# Designing a minibinder for Mediator subunit 31

The target is Mediator of RNA polymerase II transcription subunit 31, from Apansporoblastina.

Target sequence: MSGSRFERELEFVQLLCNPEYLRWLAHEGYFESEEFRSYLRYLEYWRRPEYSRFLSYPQCLAILERLNNGNVNDIMNNESLFSALGEQQYFIWLNKHREDWNKQ

Starting binder: SSIERAQEYRQQLSDLFDELAPIIAKADKKGQEDMEKYIRLIFKAVYGGGNLKLRKQAKKVYKKLIKDQPNAKPVLKEIDEVFEEAMDLLNQ

In silico complex, binder last:
Amino acid sequence: MSGSRFERELEFVQLLCNPEYLRWLAHEGYFESEEFRSYLRYLEYWRRPEYSRFLSYPQCLAILERLNNGNVNDIMNNESLFSALGEQQYFIWLNKHREDWNKQ
Amino acid sequence: SSIERAQEYRQQLSDLFDELAPIIAKADKKGQEDMEKYIRLIFKAVYGGGNLKLRKQAKKVYKKLIKDQPNAKPVLKEIDEVFEEAMDLLNQ
Repeated sequence: MSGSRFERELEFVQLLCNPEYLRWLAHEGYFESEEFRSYLRYLEYWRRPEYSRFLSYPQCLAILERLNNGNVNDIMNNESLFSALGEQQYFIWLNKHREDWNKQ
Repeated sequence: SSIERAQEYRQQLSDLFDELAPIIAKADKKGQEDMEKYIRLIFKAVYGGGNLKLRKQAKKVYKKLIKDQPNAKPVLKEIDEVFEEAMDLLNQ
């Protein structure tokens, strides 16, 4: 049970950094459901170190915070936000290679 | 399905950027800056939901890189192909 739930939630929380996925959720009305919004608040546990170490896309936590504390339409329509998240992914990629070089 | 395909393209690009990294490390300063700019623009365009202005900027840098970095050319061409497919998907 928890292993299957762990894997589903790991996949889902990381899909939040996909703007096409966010647009789909909004189109389907998920953000208007209090049950779904409670679920997003529950997913904040991925911010704890014992869980966040499994994230391939830790920037999803920044999106999750904004979804839980902000206006969803402002998030989805904000090209600068997603462009900035893309830039953050670039720097994570760049630093990964520098860090690997230092270990050698 | 198209959401899953977009994520697959992002993963393919990340793997190709990893293939480019040792070539970047050996390039002169100008080559490093140009290849890093190209990768940065692609990250921004794709995560921006298919930002067409950034797509154009990335293609401009690509055309320069193909001329200036012949040893990177095979990886650069693969990146361009996956990037164009990702951008087409995101702008349907």

Every structure and binding outcome described here is a computational prediction rather than a measurement.

## Helix 2 and the adjoining loop

Following E36L/N51D in the binder, predicted binding is about the same as for the starting design, which remains the baseline. On helix 2, E36 only grazes target Y90 and L94, whereas L36 settles against target W93, L94 and W101. In the loop, N51 brushes target E79 and D51 has no lasting partner. The added hydrophobic contact brings no net gain in this pairing.

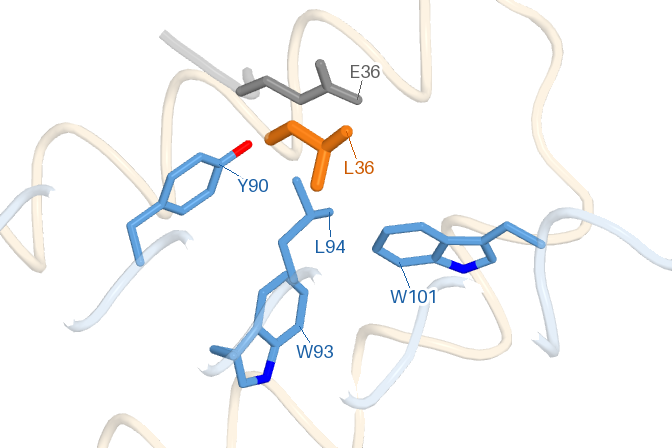
E36L beside target Y90, W93, L94 and W101, with the old side chain in gray, the new one in orange and target residues in blue. The close-ups each come from a single predicted structure, whose polar contacts are dashed; the text goes by what most predictions agree on, which may be fewer bonds.

Predicted binding with E36L/Y47F improves, and this mutant becomes the baseline. L36 again meets target W93, L94 and W101, a greasy patch that should suit leucine better than glutamate. Farther along helix 2, Y47 lies against target G86 and Q89, while F47, lacking the hydroxyl, keeps Q89. Neither mutation is tested alone, so the gain belongs to the pair.

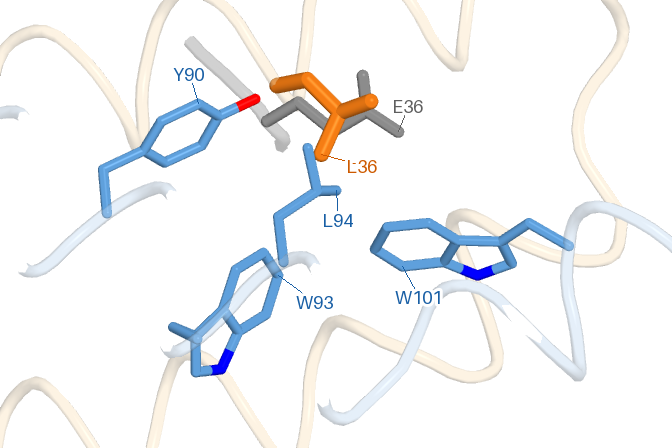
E36L with target Y90, W93, L94 and W101.

The binder bearing R40I/G49P is predicted to engage the target less tightly than the baseline does. R40, on helix 2, forms a salt bridge with target E87 and leans on Y90 and F91; I40 retains only Y90. Loop residue G49 skims target P19, E20 and R23, whereas P49 meets E79, and binder F47 picks up target G86. Proline may constrain the loop unfavorably, but its effect cannot be separated from that of losing the arginine.

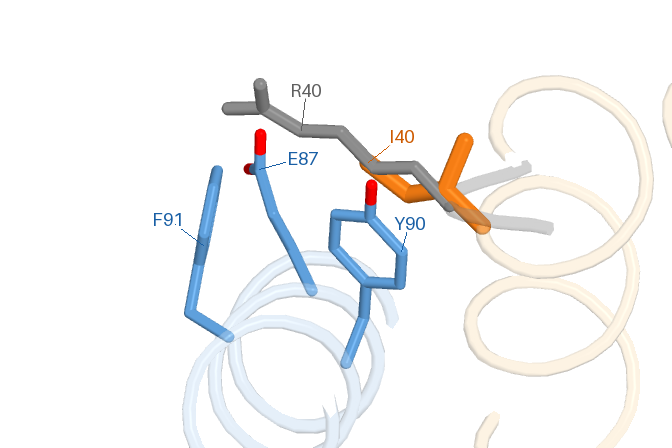
R40I with target E87, Y90 and F91.

## Contacts with target E20, S83 and H97

In this model, R10L/N51F appears to leave the binder worse at binding the target. On helix 1, R10 pairs with the opposite charge of target E20, while L10 finds no stable partner; binder L90 also loses E20. N51, which in this baseline hydrogen-bonds to target S83, becomes a phenylalanine resting on E79. The lost salt bridge is a plausible cause, though it is not isolated.

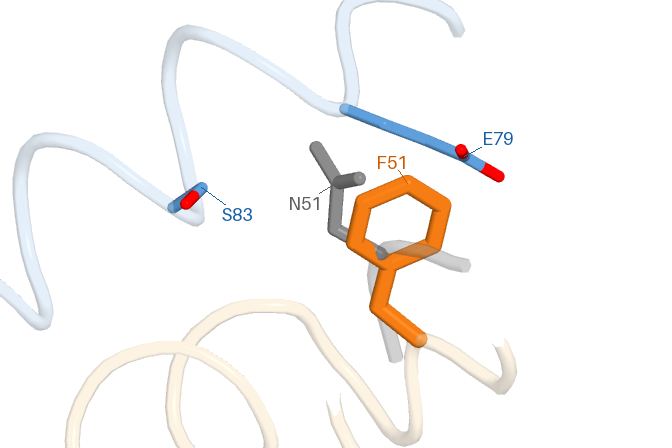
N51F with target E79 and S83.

The modeled complex suggests that K44M does not appreciably change binding, so it is not kept. K44, on helix 2, lies along target S83 and E87. M44 keeps only E87, and binder R40 slips off target F91. The lysine's charge therefore seems dispensable.

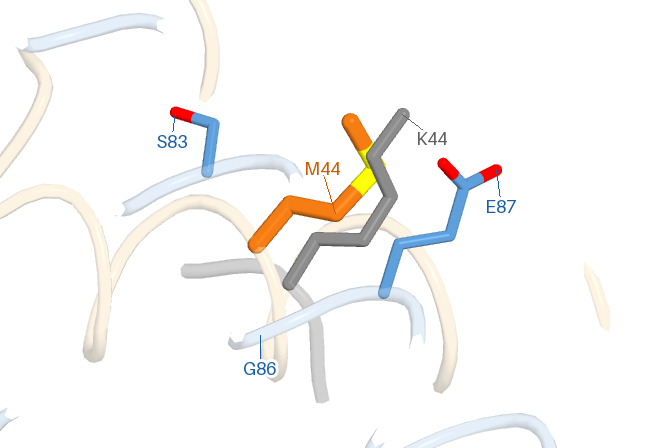
K44M with target S83, G86 and E87.

With D18M/K44Q, the binder is expected to bind less tightly. D18, on helix 1, hydrogen-bonds to target W93 and H97 and forms a salt bridge with K96. M18 merely rests against H97, and binder A21 shifts from target H97 to W101. Q44 keeps E87 alone, just as the tolerated methionine does, which points to the lost polar bonds at position 18 as the likelier cost.

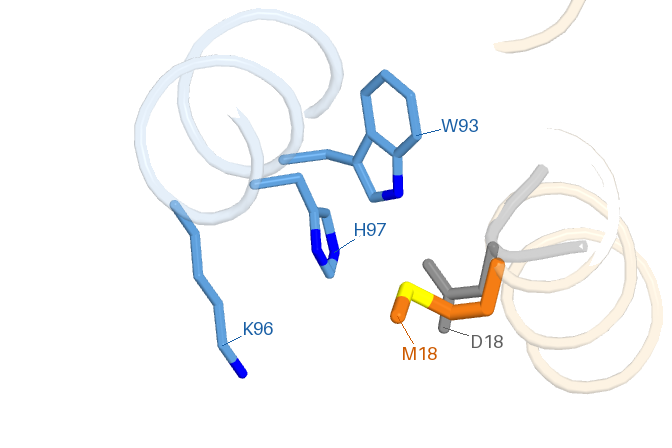
D18M with target W93, K96 and H97.

## The far end of helix 2 and its loop

Following F43A, predicted binding to the target is reduced. The F43 ring on helix 2 sits against target Q89, Y90 and W93, but alanine reaches only Y90. As this mutation stands alone, it suggests that the ring's broad contact with the target helix matters.

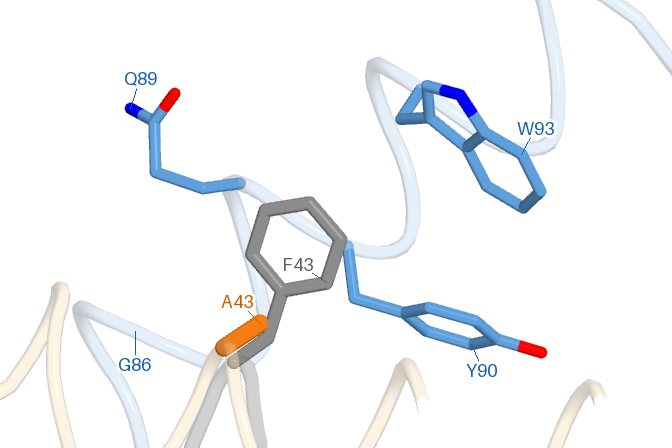
F43A with target G86, Q89, Y90 and W93.

Predicted binding with N51L holds, and the baseline stays. Leucine exchanges the hydrogen bond to target S83 for nonpolar contact with E79 and S83, while binder K53 gains a salt bridge to E79. Either these changes offset each other or this loop position contributes little.

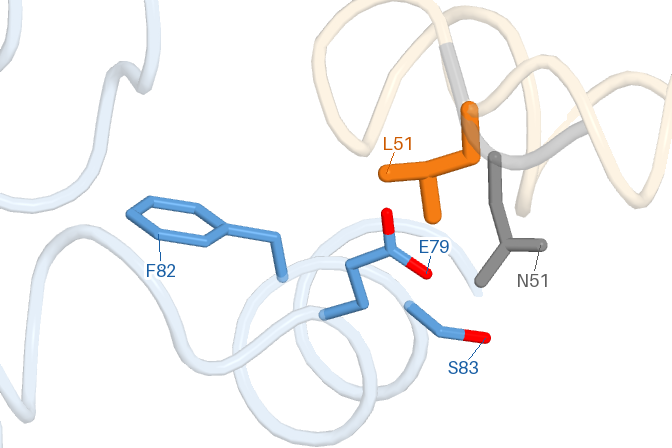
N51L with target E79, F82 and S83.

The binder bearing G48D is predicted to engage the target less tightly than the baseline does. At the end of helix 2, G48 lightly touches target P19, F82, S83 and G86; D48 is similarly tentative with R23, E79, F82 and S83. The loss comes even though binder K44 gains a salt bridge to target E87 and binder F47 reaches L85 and G86. An acid may be unwelcome near target E79, or the site may need glycine's small size and flexibility.

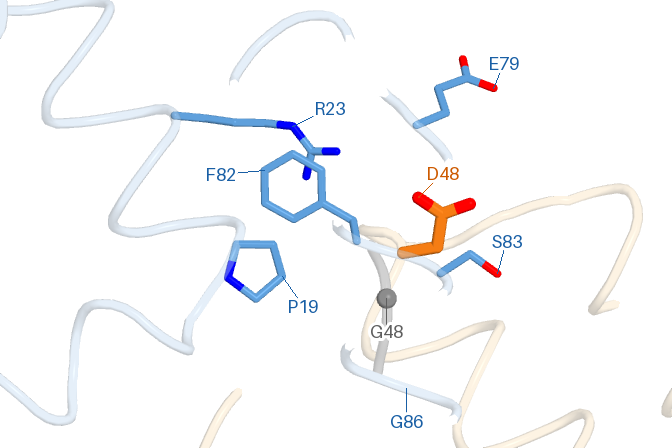
G48D with target P19, R23, E79, F82, S83 and G86.

## Around target Y90, W93 and W101

In this model, F17E/I39R appears to leave the binder far worse at binding. In the baseline, F17 on helix 1 touches target W93, and I39 on helix 2 touches Y90 and W93. The mutant cannot be placed reliably, so its contacts are unknown. Putting charges into a hydrophobic contact is probably costly, though either mutation could be responsible.

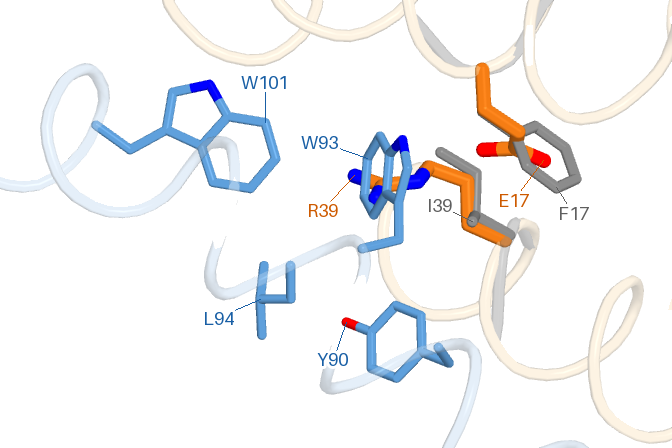
F17E/I39R laid onto the earlier design's pose, with target Y90, W93, L94 and W101.

The modeled complex suggests that D18N/F43W loosens binding relative to the baseline. N18 preserves the hydrogen bonds to target W93 and H97 but, being neutral, loses the K96 salt bridge. W43 keeps target Q89 and Y90 and trades W93 for G86. New contacts from binder A6, K44 and F47 to target E20, E87 and G86, respectively, do not compensate. The larger ring may fit less well, but the charge at position 18 changes too.

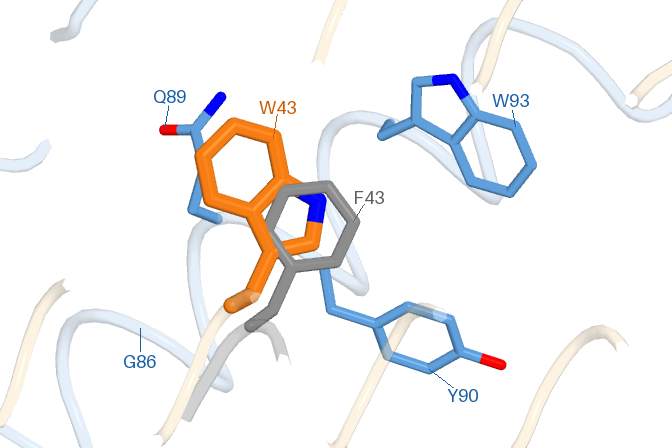
F43W with target G86, Q89, Y90 and W93.

With Q32N, the binder is expected to bind far less tightly. Q32, on helix 2, has no persistent target contact, yet shortening it by one methylene leaves the complex without a dependable arrangement. The contacts do not explain this. Asparagine's weaker preference for helices is one possibility.

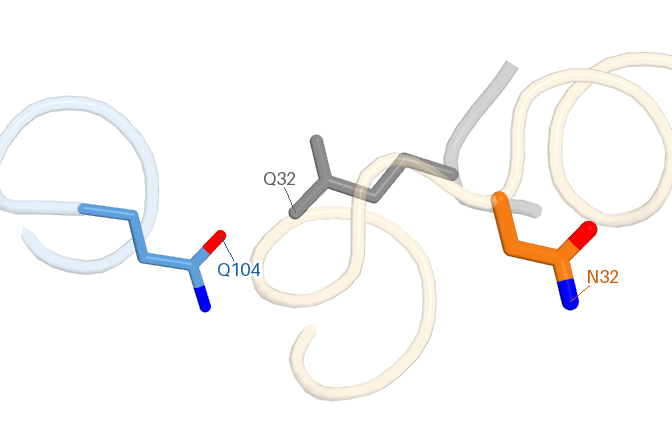
Q32N laid onto the earlier design's pose, with target Q104.

Following A25F/F43R, predicted binding is greatly reduced. In the baseline, the small A25 on helix 1 fits against target W101, and F43 covers Q89, Y90 and W93. No trustworthy placement emerges for the mutant. Phenylalanine might crowd W101, and arginine replaces a useful ring with a charge, but their shares are unknown.

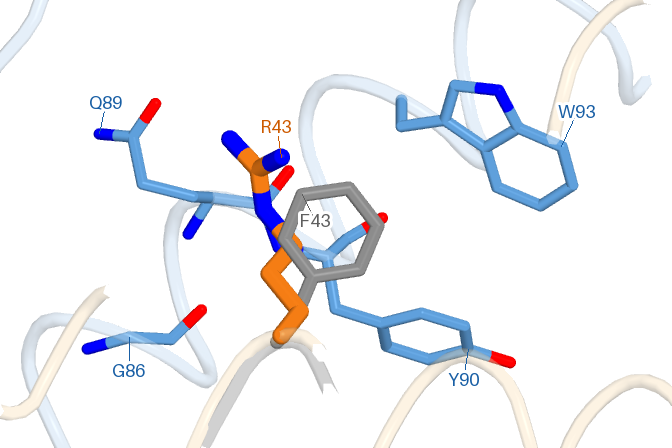
F43R laid onto the earlier design's pose, with target G86, Q89, Y90 and W93.

## Helix 1 and the middle of helix 2

Predicted binding with Q7E/D18E holds, so neither mutation is adopted. On helix 1, Q7 only approaches target N18, whereas E7 hydrogen-bonds to it, and binder I3 gains target Y21. E18 keeps the hydrogen bonds to target W93 and H97 but not the K96 salt bridge. That bridge thus seems expendable, at least alongside these gains.

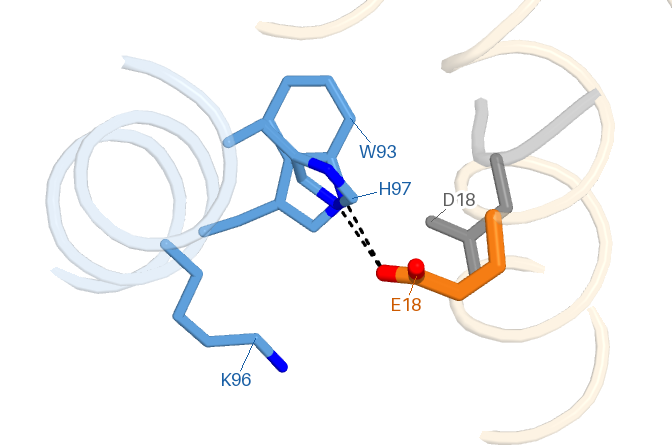
D18E with target W93, K96 and H97.

The binder bearing Q7N/L36Y is predicted to engage the target less tightly than the baseline does. N7, like Q7, scarcely reaches target N18. Y36 retains target W93 and L94 but loses the W101 contact that leucine makes. Binder D18 also loses its salt bridge to target K96, while binder I3 gains Y21. Tyrosine may be too bulky here, although a cost from N7 cannot be excluded.

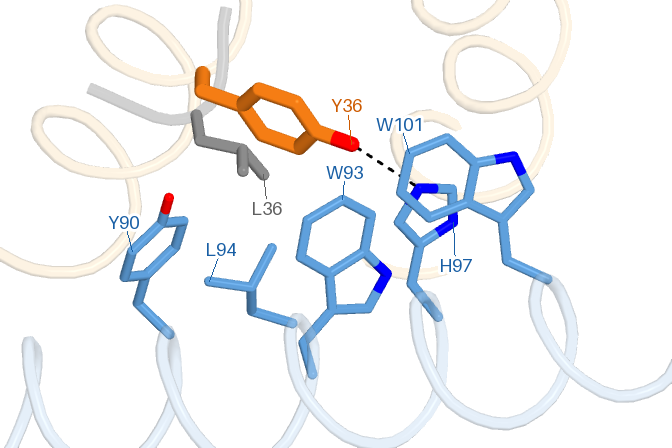
L36Y with target Y90, W93, L94, H97 and W101.

In this model, L36V/R40E appears to leave the binder no better or worse at binding, and the baseline is retained. V36 touches target Y90 in place of W93, L94 and W101. E40 keeps Y90, loses F91 and puts a like charge near target E87, formerly a salt-bridge partner. Binder I39 loses target Y90 and binder I3 gains Y21. These contacts do not account for the neutral result, which cautions against treating L36 or R40 as essential.

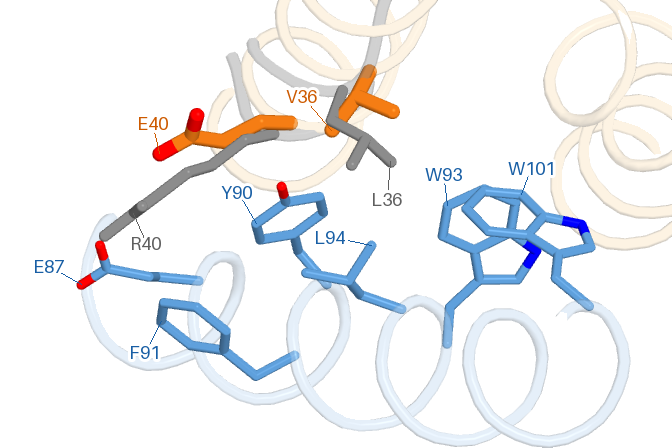
L36V/R40E with target E87, Y90, F91, W93, L94 and W101.

## Near target E20 and R23

The modeled complex suggests that R10K tightens binding greatly, and this mutant becomes the baseline. Both arginine and lysine form a salt bridge from helix 1 to target E20. Lysine's more compact charged group may fit the site better, but the unchanged pairing does not explain so large a gain.

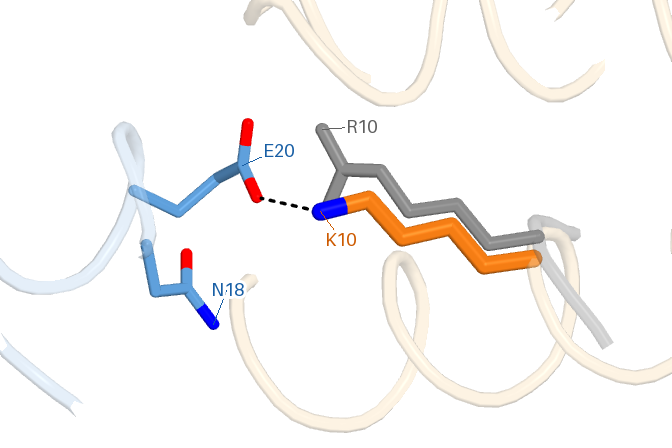
R10K with target N18 and E20.

With G49W, the binder is expected to bind far less tightly. In this baseline, the backbone of loop residue G49 hydrogen-bonds to target R23. W49 instead lies against target L15, C17, N18 and Y57, and the whole binder shifts. Binder K10 leaves target E20 for S56 and Y57, binder Q7 meets S56, and binder I3 loses target E20 and W24. The original arrangement probably cannot accommodate tryptophan.

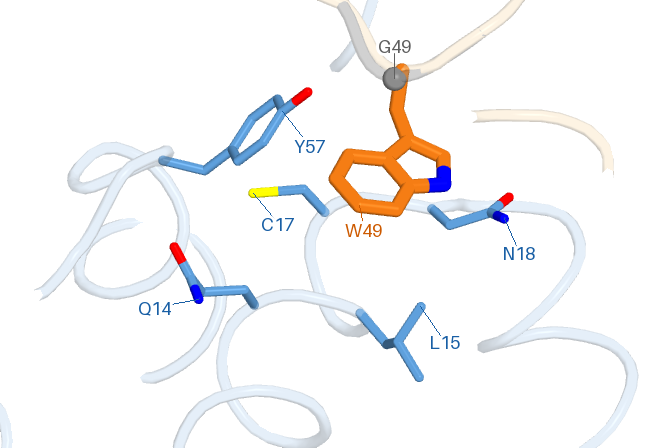
G49W with target Q14, L15, C17, N18 and Y57, the old binder laid onto the new pose.

## What the target wants from a binder

The best design carries R10K, E36L and Y47F. It is predicted to bind far better than the starting design, with a confidently modeled interface.

Final binder: SSIERAQEYKQQLSDLFDELAPIIAKADKKGQEDMLKYIRLIFKAVFGGGNLKLRKQAKKVYKKLIKDQPNAKPVLKEIDEVFEEAMDLLNQ

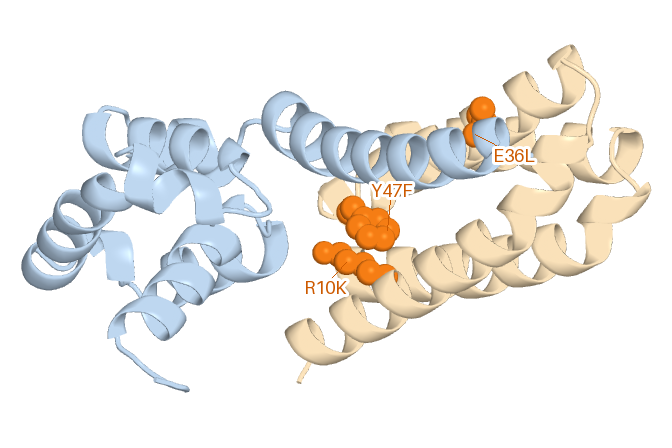
The whole final complex, with the target in pale blue, the binder in pale orange and side chains that differ from the start as orange spheres.

The predictions favor a hydrophobic face against target Y90, W93, L94 and W101, built from binder F17, L36, I39 and F43, with I24 and A25 beside W101. Phenylalanine at 43 has the most direct support, while L36 and F47, the latter against target Q89, are supported as a pair.

Around that face, they favor lysine at binder position 10 opposite target E20, and an acidic residue at 18 that hydrogen-bonds to target W93 and H97. Binder positions 44 and 51 tolerate some substitution, and the salt bridge from binder R40 to target E87 appears optional.

The models argue against shrinking binder F43, introducing charges into the hydrophobic face, or replacing the glycines at 48 and 49 with acidic and bulky residues, respectively. They also favor keeping binder Q32, despite its lack of a lasting target contact.